The binder covers a patch of an HTH MarR-type domain-containing protein from unclassified Candidatus Tectomicrobia. The patch runs from the end of one helix and the glycine-rich loop after it, across a pair of strands, to a neighbouring helix.

Target sequence: MVEGQDALGMRLKRALDRLADRRRPADRDAVCCRGLTYSQWALLRTLCEEGGGAGLPMGALAARLGLTPSGATRCADPLVERGLIERRLRPGDRRVCCLIPTPEGLSLGHEITAECAAGDRALLERLPAGEREAAVRAVERLAQEAETLFLPLDPCCLPDYQEEK

Starting minibinder, 70 residues: MSEYEEANQKAYNEAREFLYKIFPDNKEKIDEVLEEKKKEIEGETDPEEIEWEYYQAIADYYQAYFRGEV

Structure prediction before any mutation:
Amino acid sequence: MVEGQDALGMRLKRALDRLADRRRPADRDAVCCRGLTYSQWALLRTLCEEGGGAGLPMGALAARLGLTPSGATRCADPLVERGLIERRLRPGDRRVCCLIPTPEGLSLGHEITAECAAGDRALLERLPAGEREAAVRAVERLAQEAETLFLPLDPCCLPDYQEEK
Amino acid sequence: MSEYEEANQKAYNEAREFLYKIFPDNKEKIDEVLEEKKKEIEGETDPEEIEWEYYQAIADYYQAYFRGEV
């Protein structure tokens, strides 16, 4: 363990928290004004960004959202009812039910994303032009790595093997 | 032109208008992708299958755009 790494981790935590505190209320307003809960938005956004024309099976969607399959179903049902997503059987394996965004769901997803991104765009413009790409790439890489940290996962709740013994 | 060729062209035009509205700066690439889909399903006669194919193309384009691939 290196003390510099501990300090860098604390700096990252503080920066992420400060960004979230500033961004989350604006994001929540954009989502709620369009009649979605934040969980419903997360589901729609994931389908729009990651599903493509094939969509995603319910289990994969649940895993990406950190939900049980039944929790994902309850979140998806209102979106299906509103015509923002559809359930379709996978071609070639009709036992697999996939969720696919509809054109209306893609349009709504785009509107919310664009509204949320306006603040992010303004923030980037406050950085020197030569630093913008690197800043975005660093955040994207952290987001990619964070996807694997959805293992059970709170370090305090993972037994330290010392505690387990 | 046959009824199924007219249905294909109509669905193509609707998909194109949808994508142009969302991604107005990408018209050339949108046309390229939709022309490939049109050729891919040439000869399909079921209007519902034709419409479904273009909905999938729209969703695929959105995913690719978000990922920086188009």

All structures and effects on binding described here are computed predictions, not laboratory measurements.

At the start, the binder's third helix supplies most of the contacts, with Trp52 on target Arg88 and Ile100, Asp60 and Gln63 along the glycine-rich loop, and Tyr62 against target Cys48, Leu106 and His110. Phe18 and Ile22 join in from the binder's first helix. Each variant is made from the running best and compared with it, and its substitutions are carried forward only if it takes over.

The first variant combines F18I and Q56L, and the modelled interaction gets weaker. Binder Phe18 had rested on target Pro103 and Ser107, and Gln56 on target Gly53. The variant cannot be placed reliably, so it is unclear whether the lost ring or the branched leucine is responsible.

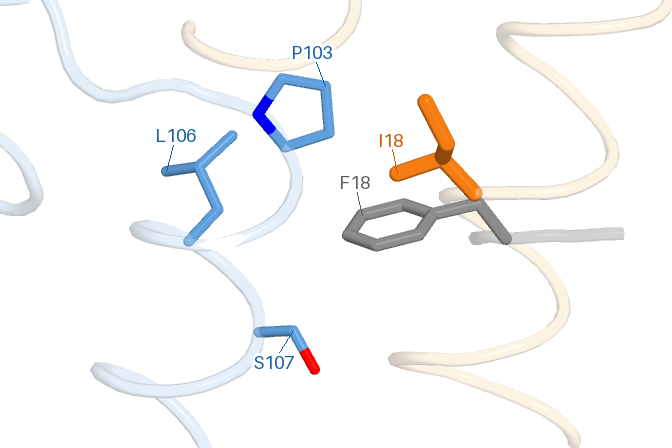
F18I beside target Pro103, Leu106 and Ser107, with the old side chain in gray, the new one in orange and target residues in blue. Throughout, dashed lines are the polar contacts of just the one model drawn; only those that persist from model to model count as bonds in the text.

D60E with Q63R also weakens the modelled interaction. Binder Asp60 and Gln63 had hydrogen-bonded to the backbone of target Gly53 and Glu50, respectively. No dependable complex emerges, perhaps because longer side chains overshoot these backbone partners.

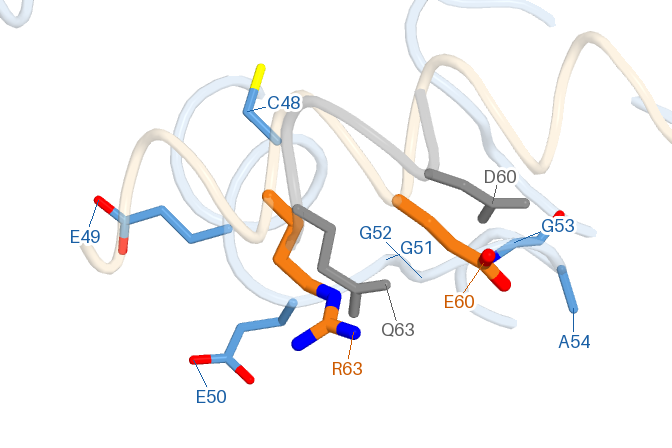
Q63R and D60E along target Cys48 to Ala54.

With I22L and Q56V, the modelled interaction becomes much stronger, and this variant is the new running best. Binder Leu22 keeps the contact with target His110 and adds a hydrogen bond to it from its own backbone, while Val56 takes over on target Gly53. Binder Phe18 now reaches target Leu106, and Phe23 meets His110. The first helix seems to sit more snugly, though neither substitution can be credited alone.

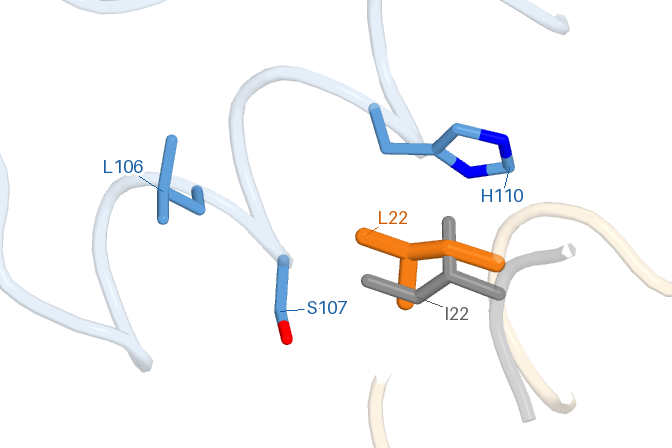
I22L near target Leu106, Ser107 and His110.

P47L, A59V and Y61F together give a weaker modelled interaction. Binder positions 47 and 61 have no lasting contact before or after, while Val59 extends alanine's contact with target Gly52 to Gly53. Binder Tyr62 gains a hydrogen bond to the backbone of target Leu106, but Tyr55 leaves target Pro103, and Gln63 trades the backbone of target Glu50 for that of Cys48. This mix of gains and losses offers no clear cause.

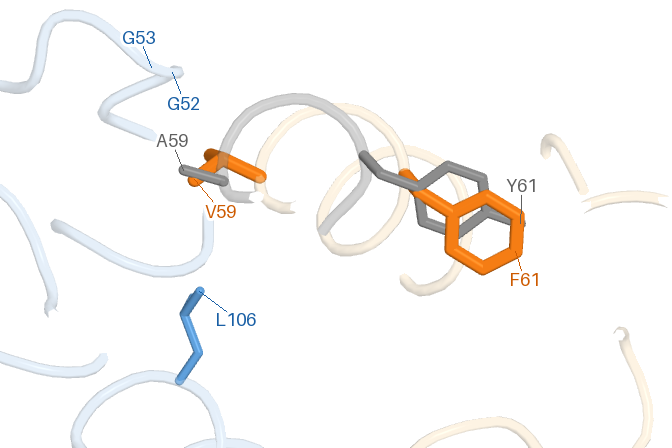
A59V and Y61F with target Gly52, Gly53 and Leu106.

F18Y, Y55M and A59F make the modelled interaction much weaker, leaving no trustworthy placement. In the running best, binder Tyr55 lies across target Ile100, Pro101 and Pro103 and hydrogen-bonds to the Pro101 backbone, which methionine's side chain cannot do. A ring may also be too large where binder Ala59 met target Gly52, and position 18 gains a hydroxyl beside a largely nonpolar patch.

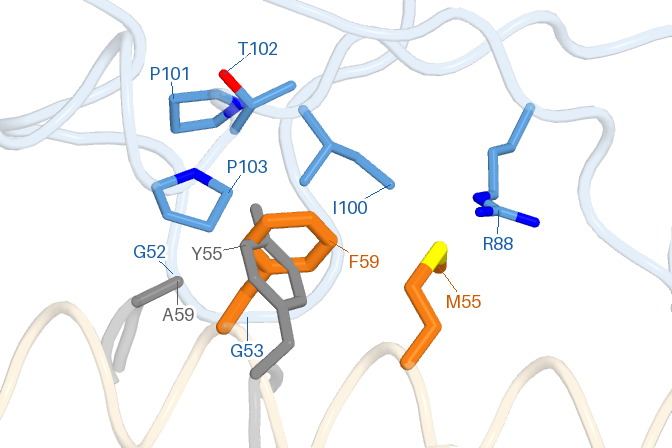
A59F and Y55M among target Gly52, Gly53, Arg88 and Ile100 to Pro103.

For Y55H plus D60E, the modelled interaction is far weaker. Both replaced binder residues had hydrogen-bonded to target backbone, Tyr55 at Pro101 and Asp60 at Gly53. The structure is too uncertain to show whether either bond survives.

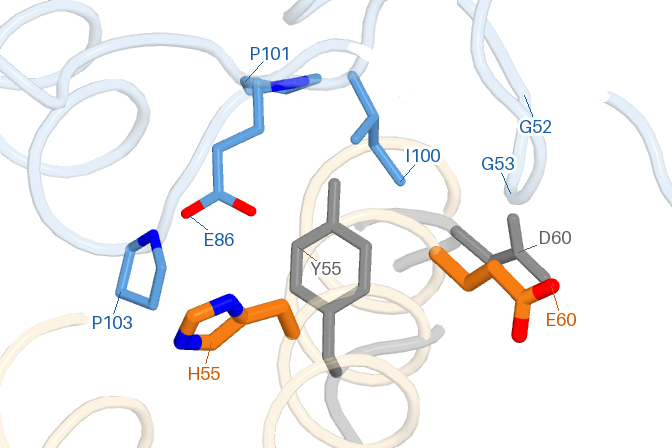
Y55H and D60E near target Gly53, Ile100, Pro101 and Pro103.

The combination of L22I, W52D and A59W sharply weakens the modelled interaction and yields no credible complex. Aspartate might complement target Arg88 in charge, but it lacks the broad ring that binder Trp52 laid on Arg88 and Ile100. Tryptophan at binder position 59 probably crowds the loop, and position 22 reverts to a residue that lacked the hydrogen bond to target His110.

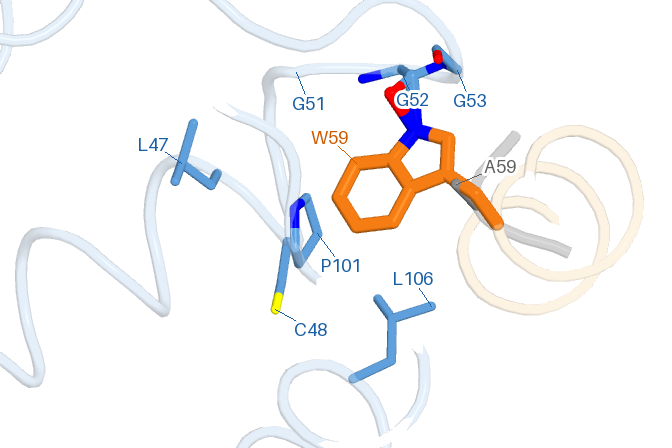
A59W beside target Gly51 to Gly53, Pro101 and Leu106.

F18Y, L22M and D60E leave the modelled interaction much weaker as well. They disturb the contacts with target Pro103, Leu106 and Ser107, with His110, and with Gly53 all at once. Without a reliable placement, their effects cannot be separated.

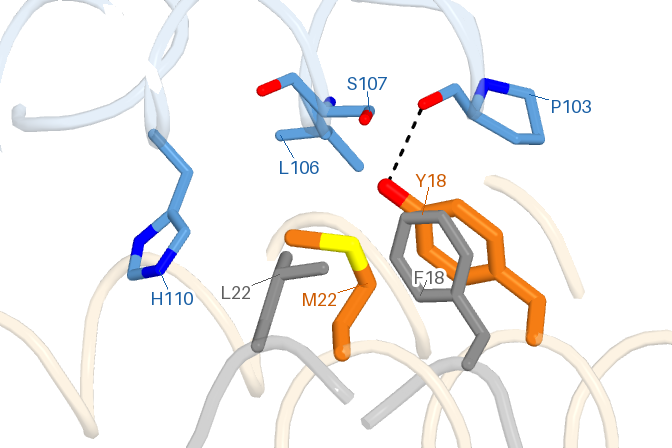
F18Y and L22M facing target Pro103, Leu106, Ser107 and His110.

With Y55H, A59V and F66A, the modelled interaction gets stronger, and the variant becomes the running best. Binder His55 gives up target Pro103 but keeps Ile100 and the hydrogen bond to the Pro101 backbone. Val59 shifts from target Gly52 to Gly53 and Pro101, and Ala66 loses target Thr113 but stays on Glu49. Binder Trp52 gains target Ala54 and Pro91, and Gln63 bonds to the backbone of target Leu47. Y55H and A59V each appeared in a weaker variant earlier, so their value seems to depend on the accompanying changes. Shrinking position 55 may make room for a larger residue one turn away.

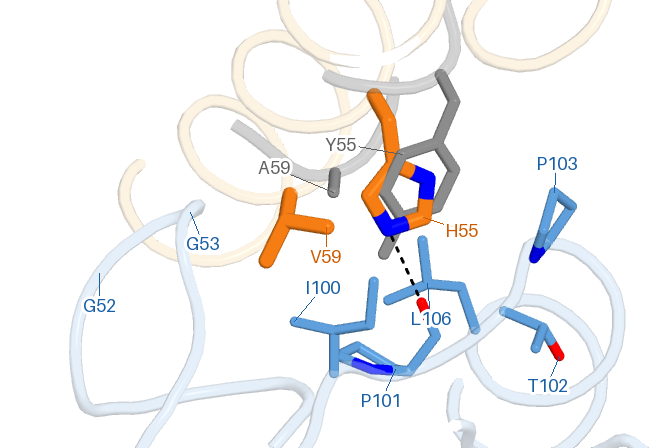
Y55H and A59V with target Gly52, Gly53 and Ile100 to Pro103.

V56Q, I58M and D60E leave the modelled interaction essentially unchanged, so the running best stays. Binder Gln56 lies on target Gly53 as valine did, and Met58 grazes target Pro103 as well as Leu106. Glu60 touches Gly53 but loses aspartate's hydrogen bond. That loss is evidently tolerable here, or offset by another substitution.

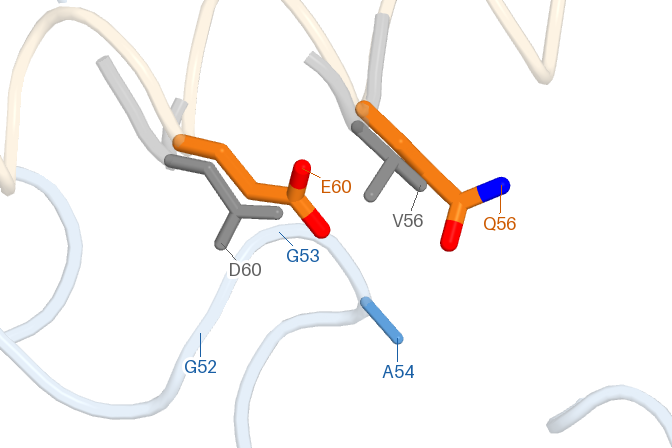
V56Q and D60E beside target Gly52, Gly53 and Ala54.

The modelled interaction becomes far weaker with D60N, Y62F and Q63L, and the binder has no reliable placement. Binder Tyr62 had hydrogen-bonded to the backbone of target His110, and Gln63 to that of target Leu47, Glu50 and Gly52. Phenylalanine and leucine lack the polar groups for this, a likely cause, although the loss of charge at binder position 60 may contribute.

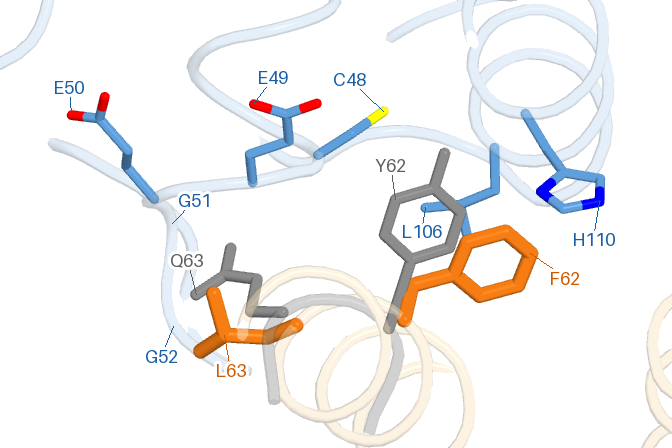
Q63L and Y62F near target Cys48 to Gly52, Leu106 and His110.

F18V, V33A and I58M strengthen the modelled interaction and are carried into a new running best. Binder Val18 keeps target Pro103 but releases Leu106, while Met58 settles against both, where isoleucine had only grazed Leu106. Binder Leu22 spreads onto target Leu106 and Ser107, and Val56 gains target Ala54. Position 33 stays out of contact. Plausibly, the smaller residue at 18 lets its neighbours close in on this nonpolar patch.

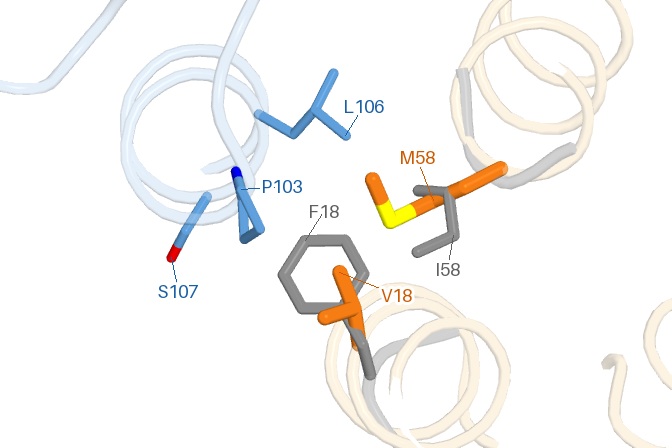
F18V and I58M against target Pro103, Leu106 and Ser107.

Under F23L, V56A and Q63K, the modelled interaction weakens. Binder Leu23 and Ala56 only skim target His110 and Ala54, respectively. Lys63 bonds to the backbone of target Glu50 and Gly53, but not to Leu47 or Gly52 as glutamine did. Binder His55 gains a hydrogen bond to target Arg88, yet Asp60 and Val59 lose target Gly53, suggesting a looser hold on the loop.

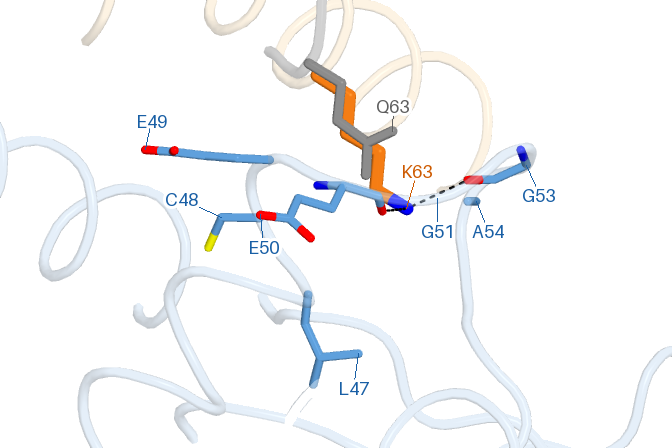
Q63K beside target Leu47 to Gly51, Gly53 and Ala54.

E51K with M58E produces a weaker modelled interaction. Binder Glu51 had formed a salt bridge with target Arg88, whereas lysine shares arginine's charge and makes no lasting contact. Glu58 only brushes target Pro103 and Leu106, a nonpolar surface that probably suits methionine better. Either change could explain the result.

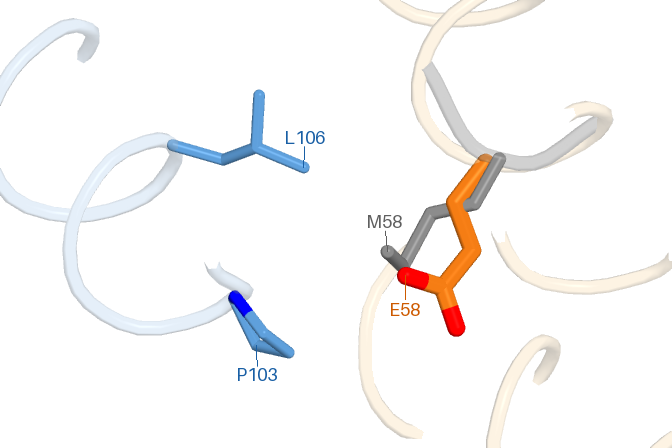
M58E next to target Pro103 and Leu106.

F23G, D60E and R67N lead to a weaker modelled interaction too. Binder Gly23 has no side chain to cover target His110, Glu60 again touches target Gly53 without bonding to it, and position 67 remains peripheral. Binder Leu22 slips off target Leu106 and Ser107, and Tyr62 loses its hydrogen bond to His110. The Phe23 ring may have been steadying this whole corner.

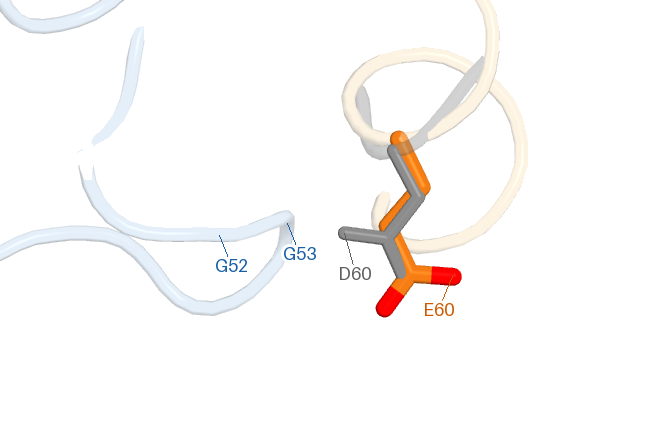
D60E beside target Gly52 and Gly53.

With H55F and V56L, the modelled interaction is much weaker and no convincing complex forms. Phenylalanine cannot replace the hydrogen bond from binder His55 to the backbone of target Pro101. Leucine may also fit poorly where binder Val56 met target Gly53 and Ala54. Since glutamine was accepted there, the trouble would be shape more than length.

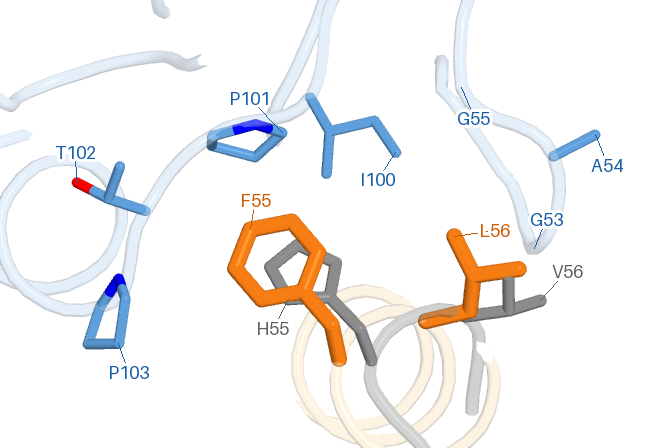
H55F and V56L near target Gly53 to Gly55 and Ile100 to Pro103.

L22A, E51A and D60E weaken the modelled interaction greatly. Binder Ala22 only grazes target His110, where leucine had also covered Leu106 and Ser107. The salt bridge to target Arg88 and the hydrogen bond to target Gly53 disappear, and binder Trp52 loses target Arg90. Because D60E was tolerated in one variant, the two truncations are the likelier causes.

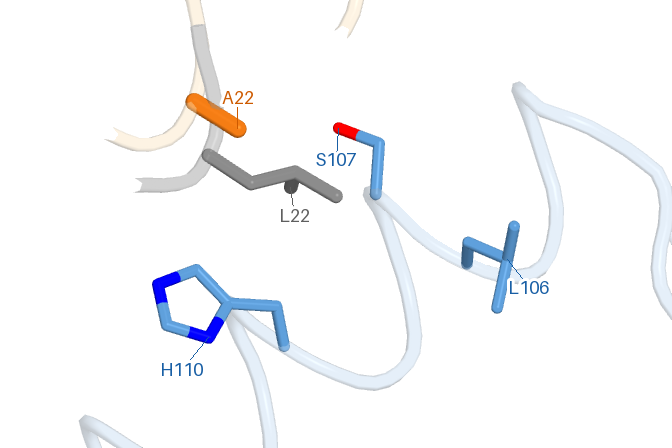
L22A facing target Leu106, Ser107 and His110.

F23S, V56L and Q63N bring a far weaker modelled interaction, with no dependable placement. Serine removes the binder's ring from target His110, and leucine again replaces valine against the loop. Asparagine keeps the amide of binder Gln63 but is one carbon shorter, perhaps too short to reach the same backbone groups.

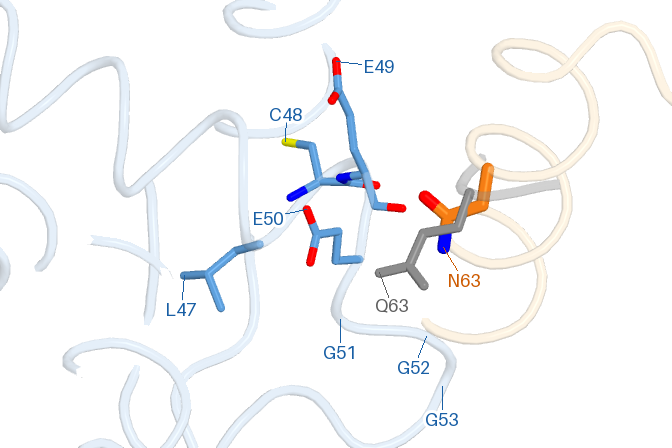
Q63N along target Leu47 to Gly53.

With F23Y, E48Y and A66L, the modelled interaction gets much weaker. Binder Tyr23 and Leu66 keep their contacts with target His110 and Glu49, respectively. Binder Tyr48 exchanges a salt bridge with target Arg94 for contact with Pro91 and Arg94 and a hydrogen bond to the backbone of target Leu89. Meanwhile binder Glu51 loses its salt bridge to target Arg88, Trp52 leaves target Ile100, and Leu22 leaves target Leu106. The new contacts apparently do not repay these losses.

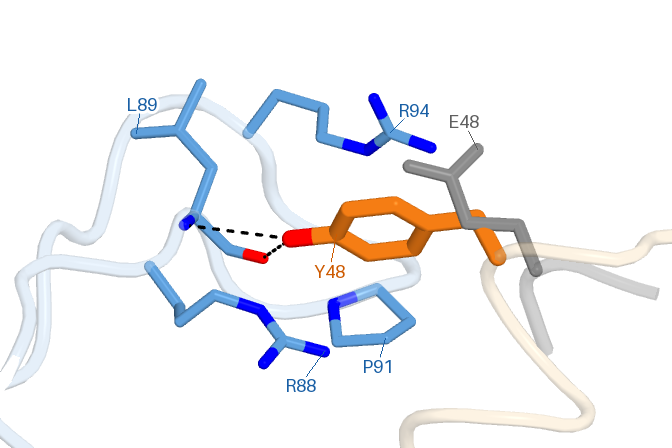
E48Y among target Arg88, Leu89, Pro91 and Arg94.

The best design overall is the variant that introduced F18V, V33A and I58M, which also carries I22L, Q56V, Y55H, A59V and F66A. Its modelled interaction is much stronger than that of the starting design, and its interface is predicted with confidence.

Final sequence: MSEYEEANQKAYNEAREVLYKLFPDNKEKIDEALEEKKKEIEGETDPEEIEWEYHVAMVDYYQAYARGEV

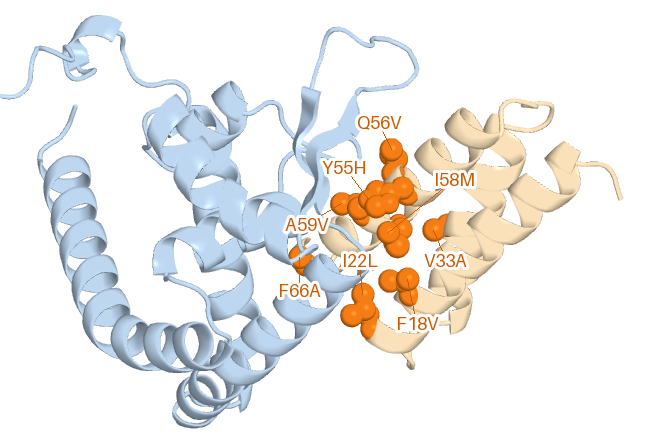
The whole final complex, with the target in pale blue, the binder in pale orange and side chains that differ from the start as orange spheres.

Because the substitutions came in groups, the preferences at single positions are inferences. Along the target's glycine-rich loop, the predictions favor compact valines at binder positions 56 and 59, with Gln63 and, less strictly, Asp60 bonding to exposed backbone. On the target's strands and nearby loop, they favor a broad Trp52, a hydrogen-bonding ring such as histidine at 55, and binder Glu48 and Glu51 opposite target Arg94 and Arg88. Against target Pro103, Leu106 and His110, they favor nonpolar Val18, Leu22, Phe23 and Met58, together with Tyr62 and its hydroxyl.

The predictions disfavor variants with leucine at binder position 56, large rings at 59, tyrosine at 18, or shortened side chains at 22 and 23. They also argue against removing the acidic partners of the target's arginines, or the polar groups at binder positions 55, 62 and 63.